# Designing a minibinder for a 3-hydroxyacyl-ACP dehydratase: one greasy patch, one polar rim

The chemical problem here is a mixed surface. The target, a 3-hydroxyacyl-[acyl-carrier-protein] dehydratase from Mesonia, offers an apolar patch built from Leu2, Leu3, Phe6, Ile31, Val45, Val46, Ile48 and Phe73. Around it lie polar and charged groups: Glu30, Glu33, Gln49, Lys52 and the strand from Ile65 to Asn69. A binder has to cover the first without leaving the second unsatisfied.

Target: MLLHQFTSLISEQKETNSLTSVLKINANHEIFEGHFPGQPVTPGVVLIQLFKEEAERFYSKSFKIEQTNQAKFLAVVNPQENNEIELQSVFLEKEDQIQLTGKALQKNNVVLKLKLILKPL

The binder is a 67-residue minibinder that meets this site with two helices. In helix 1, Leu14 sits against Gly44, Val45, Ile48 and Phe73, while Glu17 hydrogen-bonds to the backbone of Gly44. In helix 2, Phe39, Leu43 and Ile47 cover much of the remaining apolar surface.

Starting design: QEDEEEEEEIERQLANEALSILKKASKKSKKTRRKAFIFFSKLIRSILGSSKISEEFEDEAEEIFNQ

Modelled complex:
């Protein structure tokens, strides 16, 4: 998992076809040194990778992303302002694919919505 | 067709954001540039696979890295 040093798991709630996780973002991660000090922005590719890794934890196997659909970045995720993020993932299994419908929230505000199409490696 | 255009738009946005961060990191230090290059190269491959946009990102990132 690429992001194991970028976040840590605070809590999770696992259901039959969904996973809700609360993660703590490491605001002192080295990638933020490349931005202006005091205003780190979590890159969009990081946020999408977090959802891929949620699926990998849920199913205990590796995936590749076939499609990233309907991604809407609705607010900036600045870990120095709020380092906790909630990831809500709903999974739909279809033949050899998994559809992940995801929402990321900070303080009950939706910051990202997306759909991923995943295939096992 | 509409889904393909939306996906391409998202992929371009993600690649451009990553390149912007790499360009800023390259102005800080060689160590910061190298760490950002490795991190984003792995992420872009993970998110975009072997798409044309991913290949364009790799080419531009190598140019920044070799400056």
């Amino acid at each position: 998992m690429l992001l194991h040093q970028f976040t840590s798991l605070i809590s999770e709630q696992k259901e039959t076809n969904s996973l809700t996780s609360v993660l703590k973002i490491n605001a002192n991660h080295e990638i933020f040194e490349g931005h202006f000090p005091g205003q780190p922005v979590t890159p969009g590719v990081v946020l999408i990778q977090l959802f891929k890794e949620e699926a990998e934890r849920f199913y205990s196997k590796s995936f590749k992303i076939e499609q990233t659909n309907q991604a809407k970045f609705l607010a900036v995720v600045n870990p120095q302002e709020n380092n906790e993020i909630e990831l809500q993932s709903v999974f739909l299994e279809k033949e050899d694919q998994i559809q992940l419908t995801g929402k990321a929230l900070q303080k009950n505000n939706v910051v990202l919505k997306l759909k991923l199409i995943l295939k096992p490696l | 067709q509409e889904d393909e255009e939306e996906e391409e738009e998202i992929e371009r946005q993600l690649a451009n954001e990553a390149l912007s961060i790499l360009k800023k990191a390259s102005k800080k230090s060689k160590k910061t540039r190298r760490k950002a290059f490795i991190f984003f190269s792995k992420l872009i491959r993970s998110i975009l696979g072997s798409s044309k946009i991913s290949e364009e990102f790799e080419d531009e990132a190598e140019e920044i890295f070799n400056q």

Structures and outcomes alike are computed, the outcomes coming from a model's score of the interface, and nothing was measured. Each variant below is compared with the reference, meaning the best design up to that point.

## p.Phe40Leu

This mutation left predicted binding essentially unchanged, so the starting design stayed the reference. Phe40, in helix 2, touched target Pro43 and Val45. Leu40 made no lasting contact with the target, although Lys28 and Thr32 of the binder picked up contacts with Gly34 and Glu33. The aromatic ring was probably contributing little here, since losing its contacts cost nothing visible.

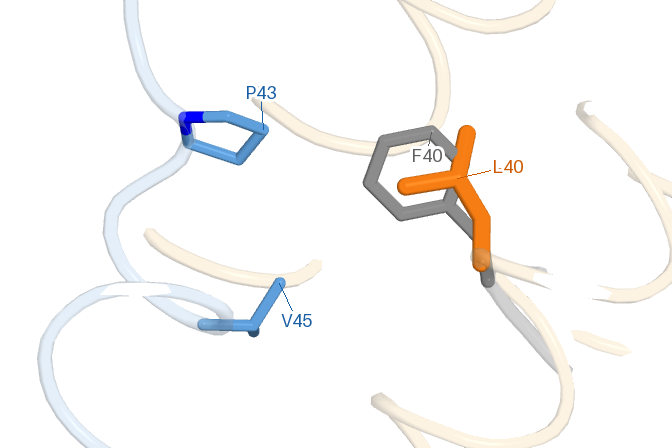
Close-up of p.Phe40Leu, with the old side chain in gray, the new one in orange, and target residues Pro43 and Val45 in blue. In every panel, a dashed line is a polar contact in that particular model; the text counts only contacts that most of the models share.

## p.Glu7Arg + p.Lys35Phe

Together these mutations are predicted to stabilize the complex, and the variant became the new reference. In helix 1, Glu7 had rested on target Gln67; Arg7 reached both Gln67 and Thr68. In helix 2, Lys35 had formed a salt bridge with target Glu30. Phe35 gave that up and lay against Phe6, His29 and Ile31 instead. An aromatic side chain plausibly suits those neighbors better than a charged one, but the two changes were not tested apart.

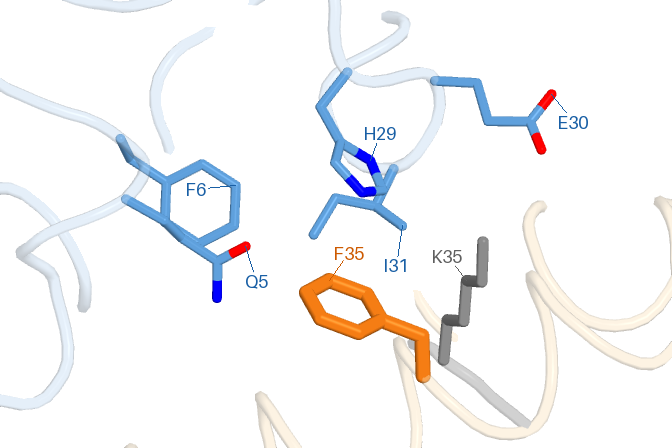
Close-up of p.Lys35Phe, with target residues Gln5, Phe6, His29, Glu30 and Ile31.

## p.Leu43Val

Predicted binding was weaker, and the reference stood. Leu43, in helix 2, touched target Leu2, Val45, Val46 and Gln49. Val43 kept only Val45, and Ile10 in helix 1 also lost its contact with Ala71. The likely reason is size: valine is shorter and covers less of the apolar surface.

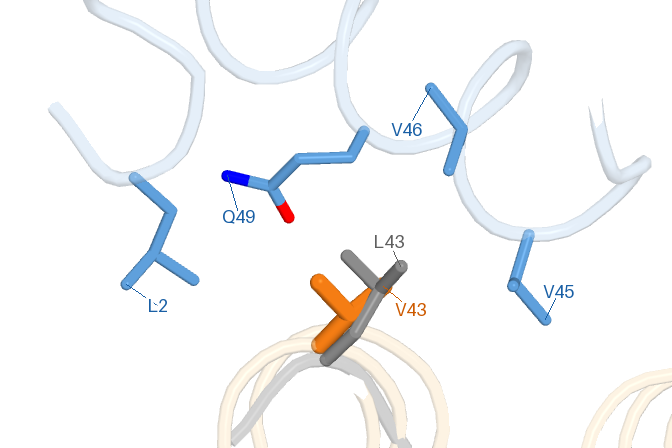
Close-up of p.Leu43Val, with target residues Leu2, Val45, Val46 and Gln49.

## p.Ser46Asn

The model saw no real difference in affinity, and the mutation was not carried forward. Ser46, in helix 2, hydrogen-bonded to target Gln49 and Lys52, whereas Asn46 kept only the bond to Gln49. Nearby, Phe39 gained Leu2, while Leu43 lost Val46 and Ile47 lost Gln49. Both side chains are polar and can hydrogen-bond, which may be why the exchange was nearly neutral.

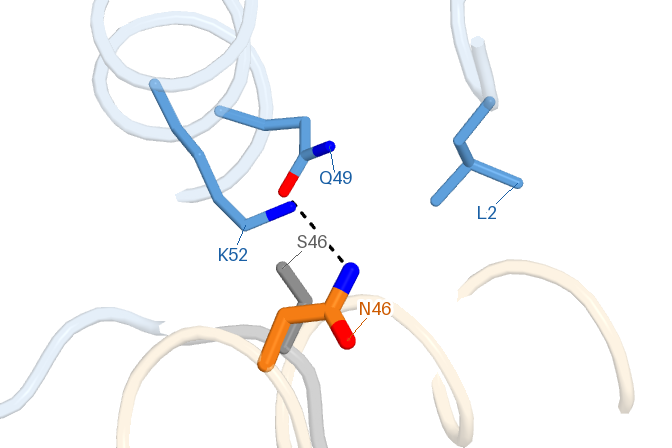
Close-up of p.Ser46Asn, with target residues Leu2, Gln49 and Lys52.

## p.Lys28Arg + p.Ile47Ala

This pair is expected to reduce affinity, so the reference was kept. Lys28, in helix 1, had a salt bridge with target Glu33 and contact with Glu30; Arg28 hydrogen-bonded to the backbone of Glu33 instead. In helix 2, Ile47 had covered Val45, Ile48 and Gln49, and Ala47 retained only Val45. Lost apolar contact at position 47 is a reasonable suspect, but the pair cannot separate it from the change at 28.

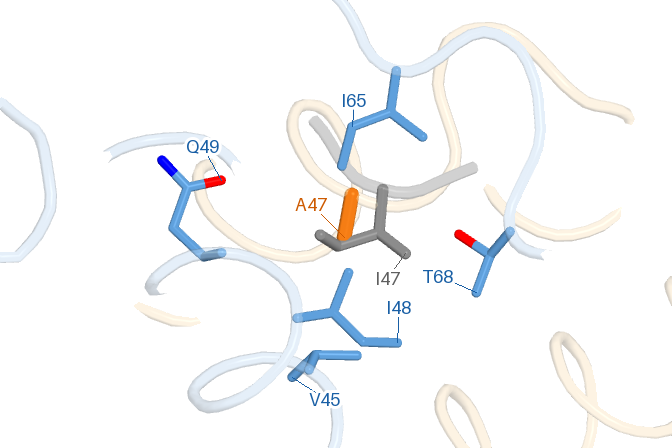
Close-up of p.Ile47Ala, with target residues Val45, Ile48, Gln49, Ile65 and Thr68.

## p.Ile47Leu

By the score this variant was far inferior, and it was dropped. Leu47 still touched target Val45 and Ile48, though not Gln49, and Ser46 lost its hydrogen bond to Lys52. Elsewhere there were gains: Ile21 met Gly34, and Lys28 met Glu33. Leucine and isoleucine are equally large and equally greasy, so neither property explains the drop, and the contacts do not account for its size.

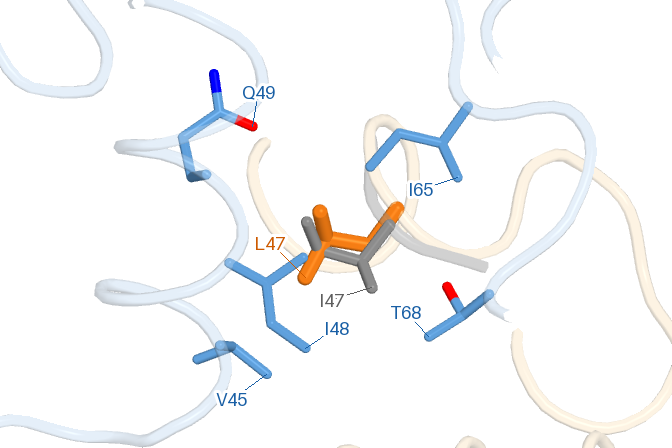
Close-up of p.Ile47Leu, with target residues Val45, Ile48, Gln49, Ile65 and Thr68.

## p.Leu14Ser + p.Ile47Phe

The pair is predicted to destabilize the complex severely, and the reference did not move. Leu14 had touched target Gly44, Val45, Ile48 and Phe73; Ser14 held only Val45. Phe47, by contrast, spread over Val45, Ile48, Ile65 and Thr68. Arg7, Ile10 and Phe40 each lost a contact. A small polar serine is a poor replacement for leucine against apolar residues, which may be part of the cost, but the share due to Phe47 is unknown.

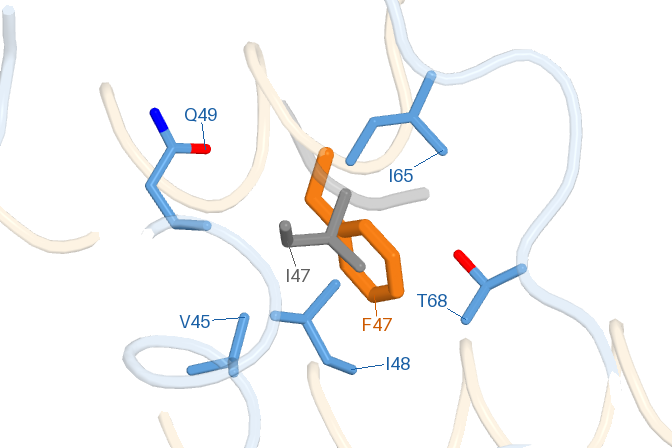
Close-up of p.Ile47Phe, with target residues Val45, Ile48, Gln49, Ile65 and Thr68.

## p.Glu17Met

Predicted binding was reduced, and Glu17 stayed in the reference. This helix 1 residue touched target Pro43 and hydrogen-bonded to the backbone of Gly44. Met17 touched Gly44 and Phe73 but could not replace that hydrogen bond with its side chain. Losing it is the likeliest explanation, as the apolar contacts gained did not make up the difference.

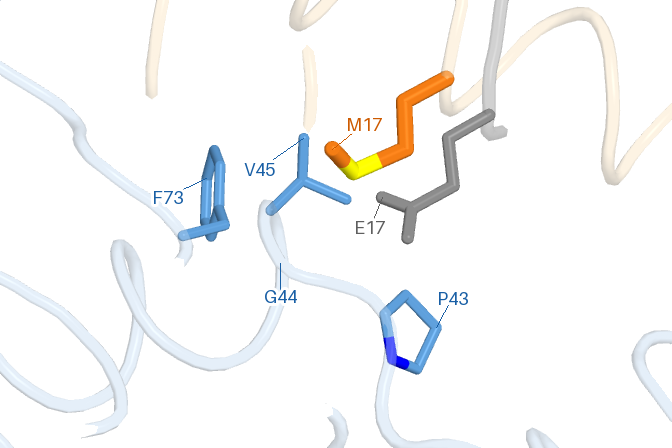
Close-up of p.Glu17Met, with target residues Pro43, Gly44, Val45 and Phe73.

## p.Phe40Leu + p.Ile47Val

Predicted binding was stronger with this pair, which became the new reference. Leu40 replaced the ring's contacts with target Pro43 and Val45 by one with Ile31. Val47 kept Val45 and Ile48 but gave up Gln49, and Ile21 in helix 1 gained Ile31. The slimmer valine may fit better at position 47. As p.Phe40Leu alone had been neutral in an earlier background, Val47 is a candidate for the gain, not a proven cause.

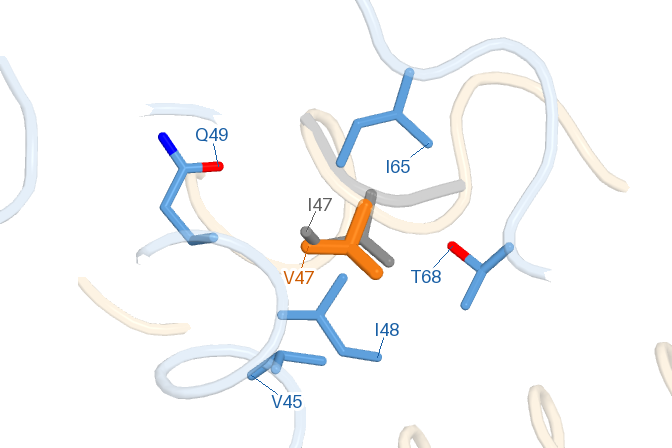
Close-up of p.Ile47Val, with target residues Val45, Ile48, Gln49, Ile65 and Thr68.

## p.Lys31Pro + p.Phe39Tyr

This variant ranked below the reference and was set aside. Lys31, in helix 2, had only a marginal contact with target Glu30, and Pro31 had none. Phe39 touched Leu3, His29, Ile31 and Val46; Tyr39 kept all but Val46. Ile21 also lost Ile31. The added hydroxyl may be unwelcome on a largely apolar surface, though the proline could equally be responsible.

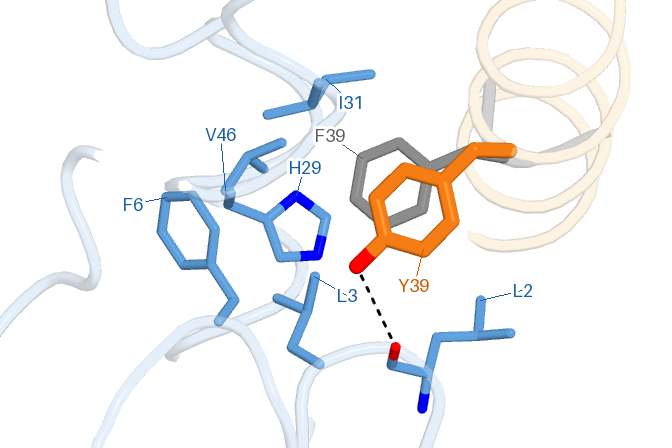
Close-up of p.Phe39Tyr, with target residues Leu2, Leu3, Phe6, His29, Ile31 and Val46.

## p.Arg7Thr + p.Leu14Ile

Predicted affinity was about the same, and the reference was retained. Arg7 had by now a hydrogen bond to target Asn69, while Thr7 only grazed Gln67, Thr68 and Asn69. Ile14 kept Val45, Ile48 and Phe73 and lost Gly44. Small new contacts appeared from Thr32, Leu43 and Ile44. Isoleucine is as large and apolar as leucine, which fits the lack of change at position 14.

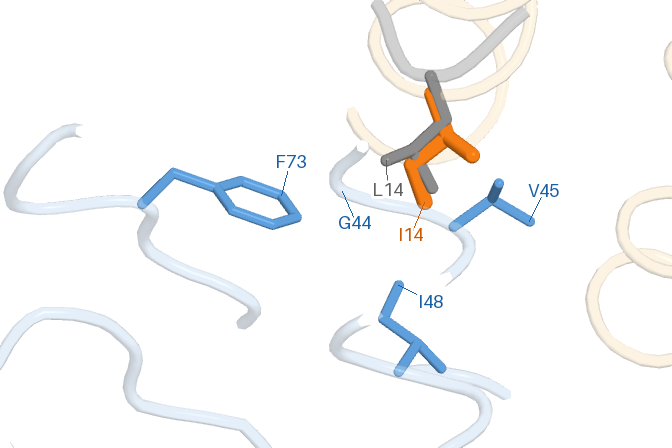
Close-up of p.Leu14Ile, with target residues Gly44, Val45, Ile48 and Phe73.

## p.Lys42Leu + p.Ser46His

Again there was no meaningful shift in predicted binding, and neither mutation was kept. In helix 2, Lys42 had rested on target Leu2, which Leu42 only grazed. His46 lost both of serine's hydrogen bonds, to Gln49 and Lys52, and sat against Leu2 instead. Thr32 gained Glu33 and Val47 gained Ile65, while Ile21 lost Ile31. These gains and losses may simply offset one another.

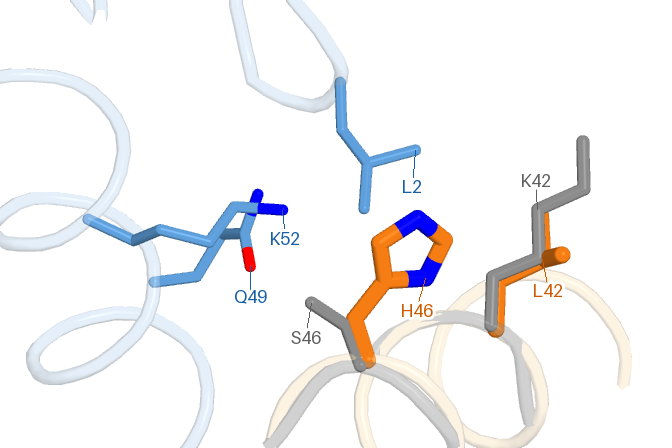
Close-up of p.Lys42Leu and p.Ser46His, with target residues Leu2, Gln49 and Lys52.

## p.Leu14Thr + p.Ala25Ile

The pair is expected to weaken the complex, and it was not adopted. Thr14 kept only target Val45 of leucine's four contacts. Ile25, also in helix 1, gained firmer contact with Gly34 than Ala25 had. Phe35 lost Ile31, despite small gains from Lys24, Leu43 and Ile44. Threonine's smaller, more polar side chain probably serves the apolar patch less well, with the usual caution about a paired change.

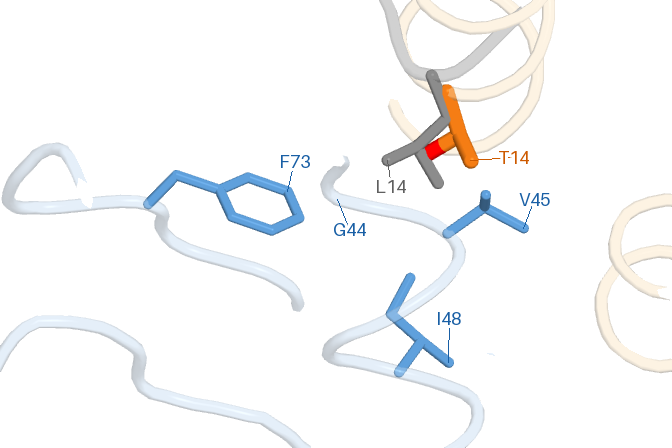
Close-up of p.Leu14Thr, with target residues Gly44, Val45, Ile48 and Phe73.

## p.Ile44Thr + p.Val47Gly

Predicted binding fell, leaving the reference in place. Residue 44, in helix 2, had only slight contact with target Val45 before and after. Val47 had covered Val45 and Ile48; Gly47 has no side chain to do so, and its backbone hydrogen-bonded to Thr68 instead. Ile21 lost Ile31 and Ser46 lost Lys52. The missing apolar side chain at 47 is the more visible loss, but the mutations were not separated.

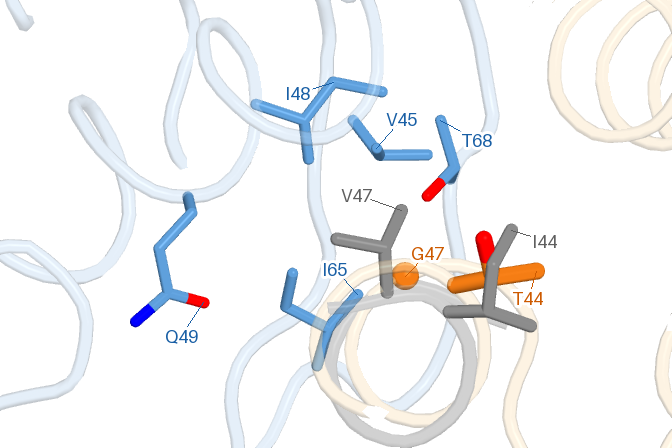
Close-up of p.Ile44Thr and p.Val47Gly, with target residues Val45, Ile48, Gln49, Ile65 and Thr68.

## p.Leu14Ile + p.Leu40Met

This combination scored level with the reference, which was left as it was. Ile14 again kept target Val45, Ile48 and Phe73 without Gly44. Met40 held Ile31 and added Pro43 and Val45. Val47 gained Gln49 and Ile65, while Ile10 lost Ala71. Both replacements are apolar and of similar size to leucine, consistent with a neutral result.

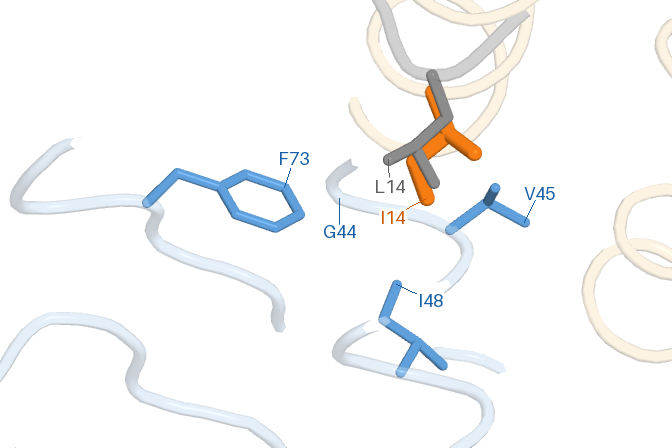
Close-up of p.Leu14Ile, with target residues Gly44, Val45, Ile48 and Phe73.

## p.Glu17Thr + p.Lys42Tyr

A large loss of affinity is predicted here, and the variant was rejected. Thr17 lost both target Pro43 and the hydrogen bond to the backbone of Gly44. Tyr42 still rested on Leu2, as Lys42 had, but Ser46 lost its bond to Lys52. Threonine's shorter side chain probably cannot do glutamate's job, though Tyr42 may share the blame.

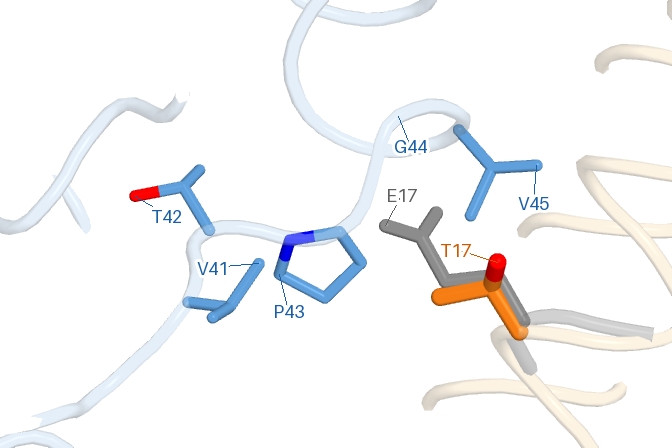
Close-up of p.Glu17Thr, with target residues Val41, Thr42, Pro43, Gly44 and Val45.

## p.Ile10Ala + p.Leu14Ala

The double mutation is predicted to destabilize the complex, so it went no further. Ala10 still touched target Ala71. Ala14 was left with faint contact to Val45 and Phe73, having lost Gly44 and Ile48. New contacts from Thr32 to Glu33 and Val47 to Gln49 did not compensate. Reduced apolar bulk is the probable cause, most visibly at position 14.

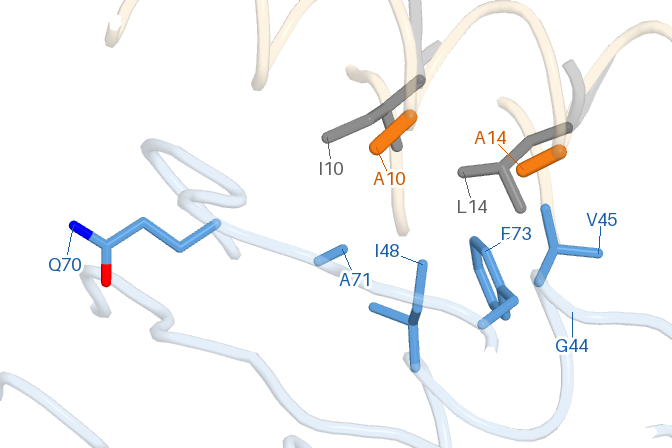
Close-up of p.Ile10Ala and p.Leu14Ala, with target residues Gly44, Val45, Ile48, Gln70, Ala71 and Phe73.

## p.Gly49Val

This single mutation is expected to enhance affinity, and it was carried into a new reference. Gly49, in the loop after helix 2, had no lasting contact with the target. Val49 lay against Ile65 and Glu66, while Thr32 gained Glu33 and Val47 gained Gln49. An apolar side chain beside Ile65 is a plausible source of the improvement.

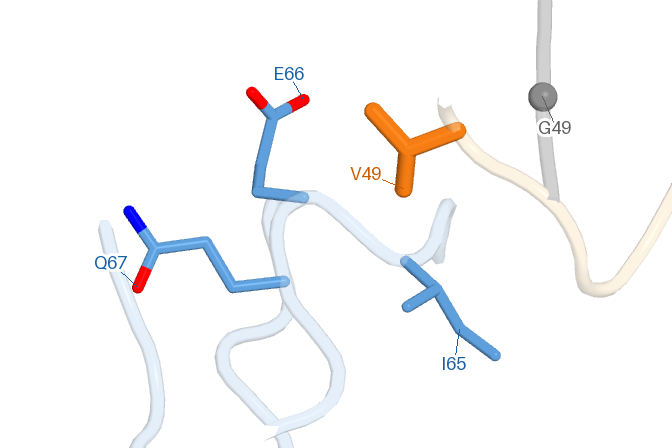
Close-up of p.Gly49Val, with target residues Ile65, Glu66 and Gln67.

## p.Ile21Asp + p.Phe39Gly

Predicted binding was far weaker, and the reference survived intact. Ile21 had touched target Ile31 and Pro43; Asp21 only brushed His35 and Pro43. Phe39 had covered Leu3, His29, Ile31 and Val46, and Gly39 kept a trace of Leu3. Phe35 lost His29 and Ile31 as well. Swapping one apolar side chain for a charge and deleting another probably stripped this part of the patch, but their shares are unknown.

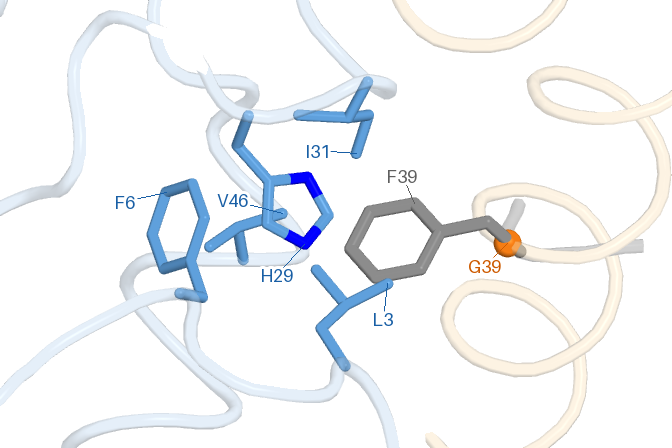
Close-up of p.Phe39Gly, with target residues Leu3, Phe6, His29, Ile31 and Val46.

## The best design

The best design is the p.Gly49Val variant, which also carries p.Glu7Arg, p.Lys35Phe, p.Phe40Leu and p.Ile47Val. Its predicted binding is far stronger than that of the starting design.

Final design: QEDEEEREEIERQLANEALSILKKASKKSKKTRRFAFIFLSKLIRSVLVSSKISEEFEDEAEEIFNQ

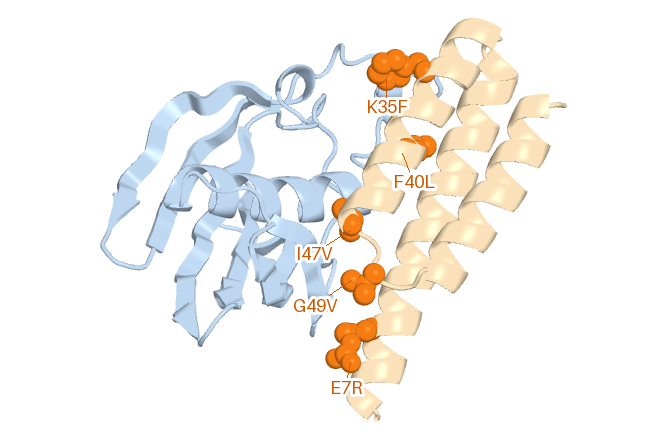
The whole final complex, with the target in pale blue, the binder in pale orange, and the side chains that differ from the start as orange spheres.

## What this target wants from a binder

The predictions favor a continuous apolar face. Position 14 wants a large aliphatic side chain against target Val45, Ile48 and Phe73: leucine and isoleucine looked interchangeable, while serine, threonine and alanine all appeared in weaker variants, each alongside another mutation. Position 43 favors leucine over the shorter valine. Position 39 seems to want phenylalanine, and position 21 an apolar residue, though both rest on paired changes.

Position 47 is the most particular. Valine came with a gain, while alanine, glycine, leucine and phenylalanine came with losses; only leucine was tested there alone. Position 40 is tolerant, with phenylalanine, leucine and methionine all acceptable.

At the rim, the predictions favor keeping Glu17 for its hydrogen bond to the backbone of Gly44. Position 46 accepted serine, asparagine and, in a pair, histidine. Phe35 and Arg7 arrived together, so their separate worth is open, and a later pair containing Thr7 was neutral. Val49 has the clearest support of the gains, because it was tested alone: a modest apolar side chain near Ile65 is worth having.

What to avoid, then, is shrinking or polarizing the side chains over the apolar patch, giving up Glu17, or assuming that equal size and greasiness guarantee an equal fit at position 47.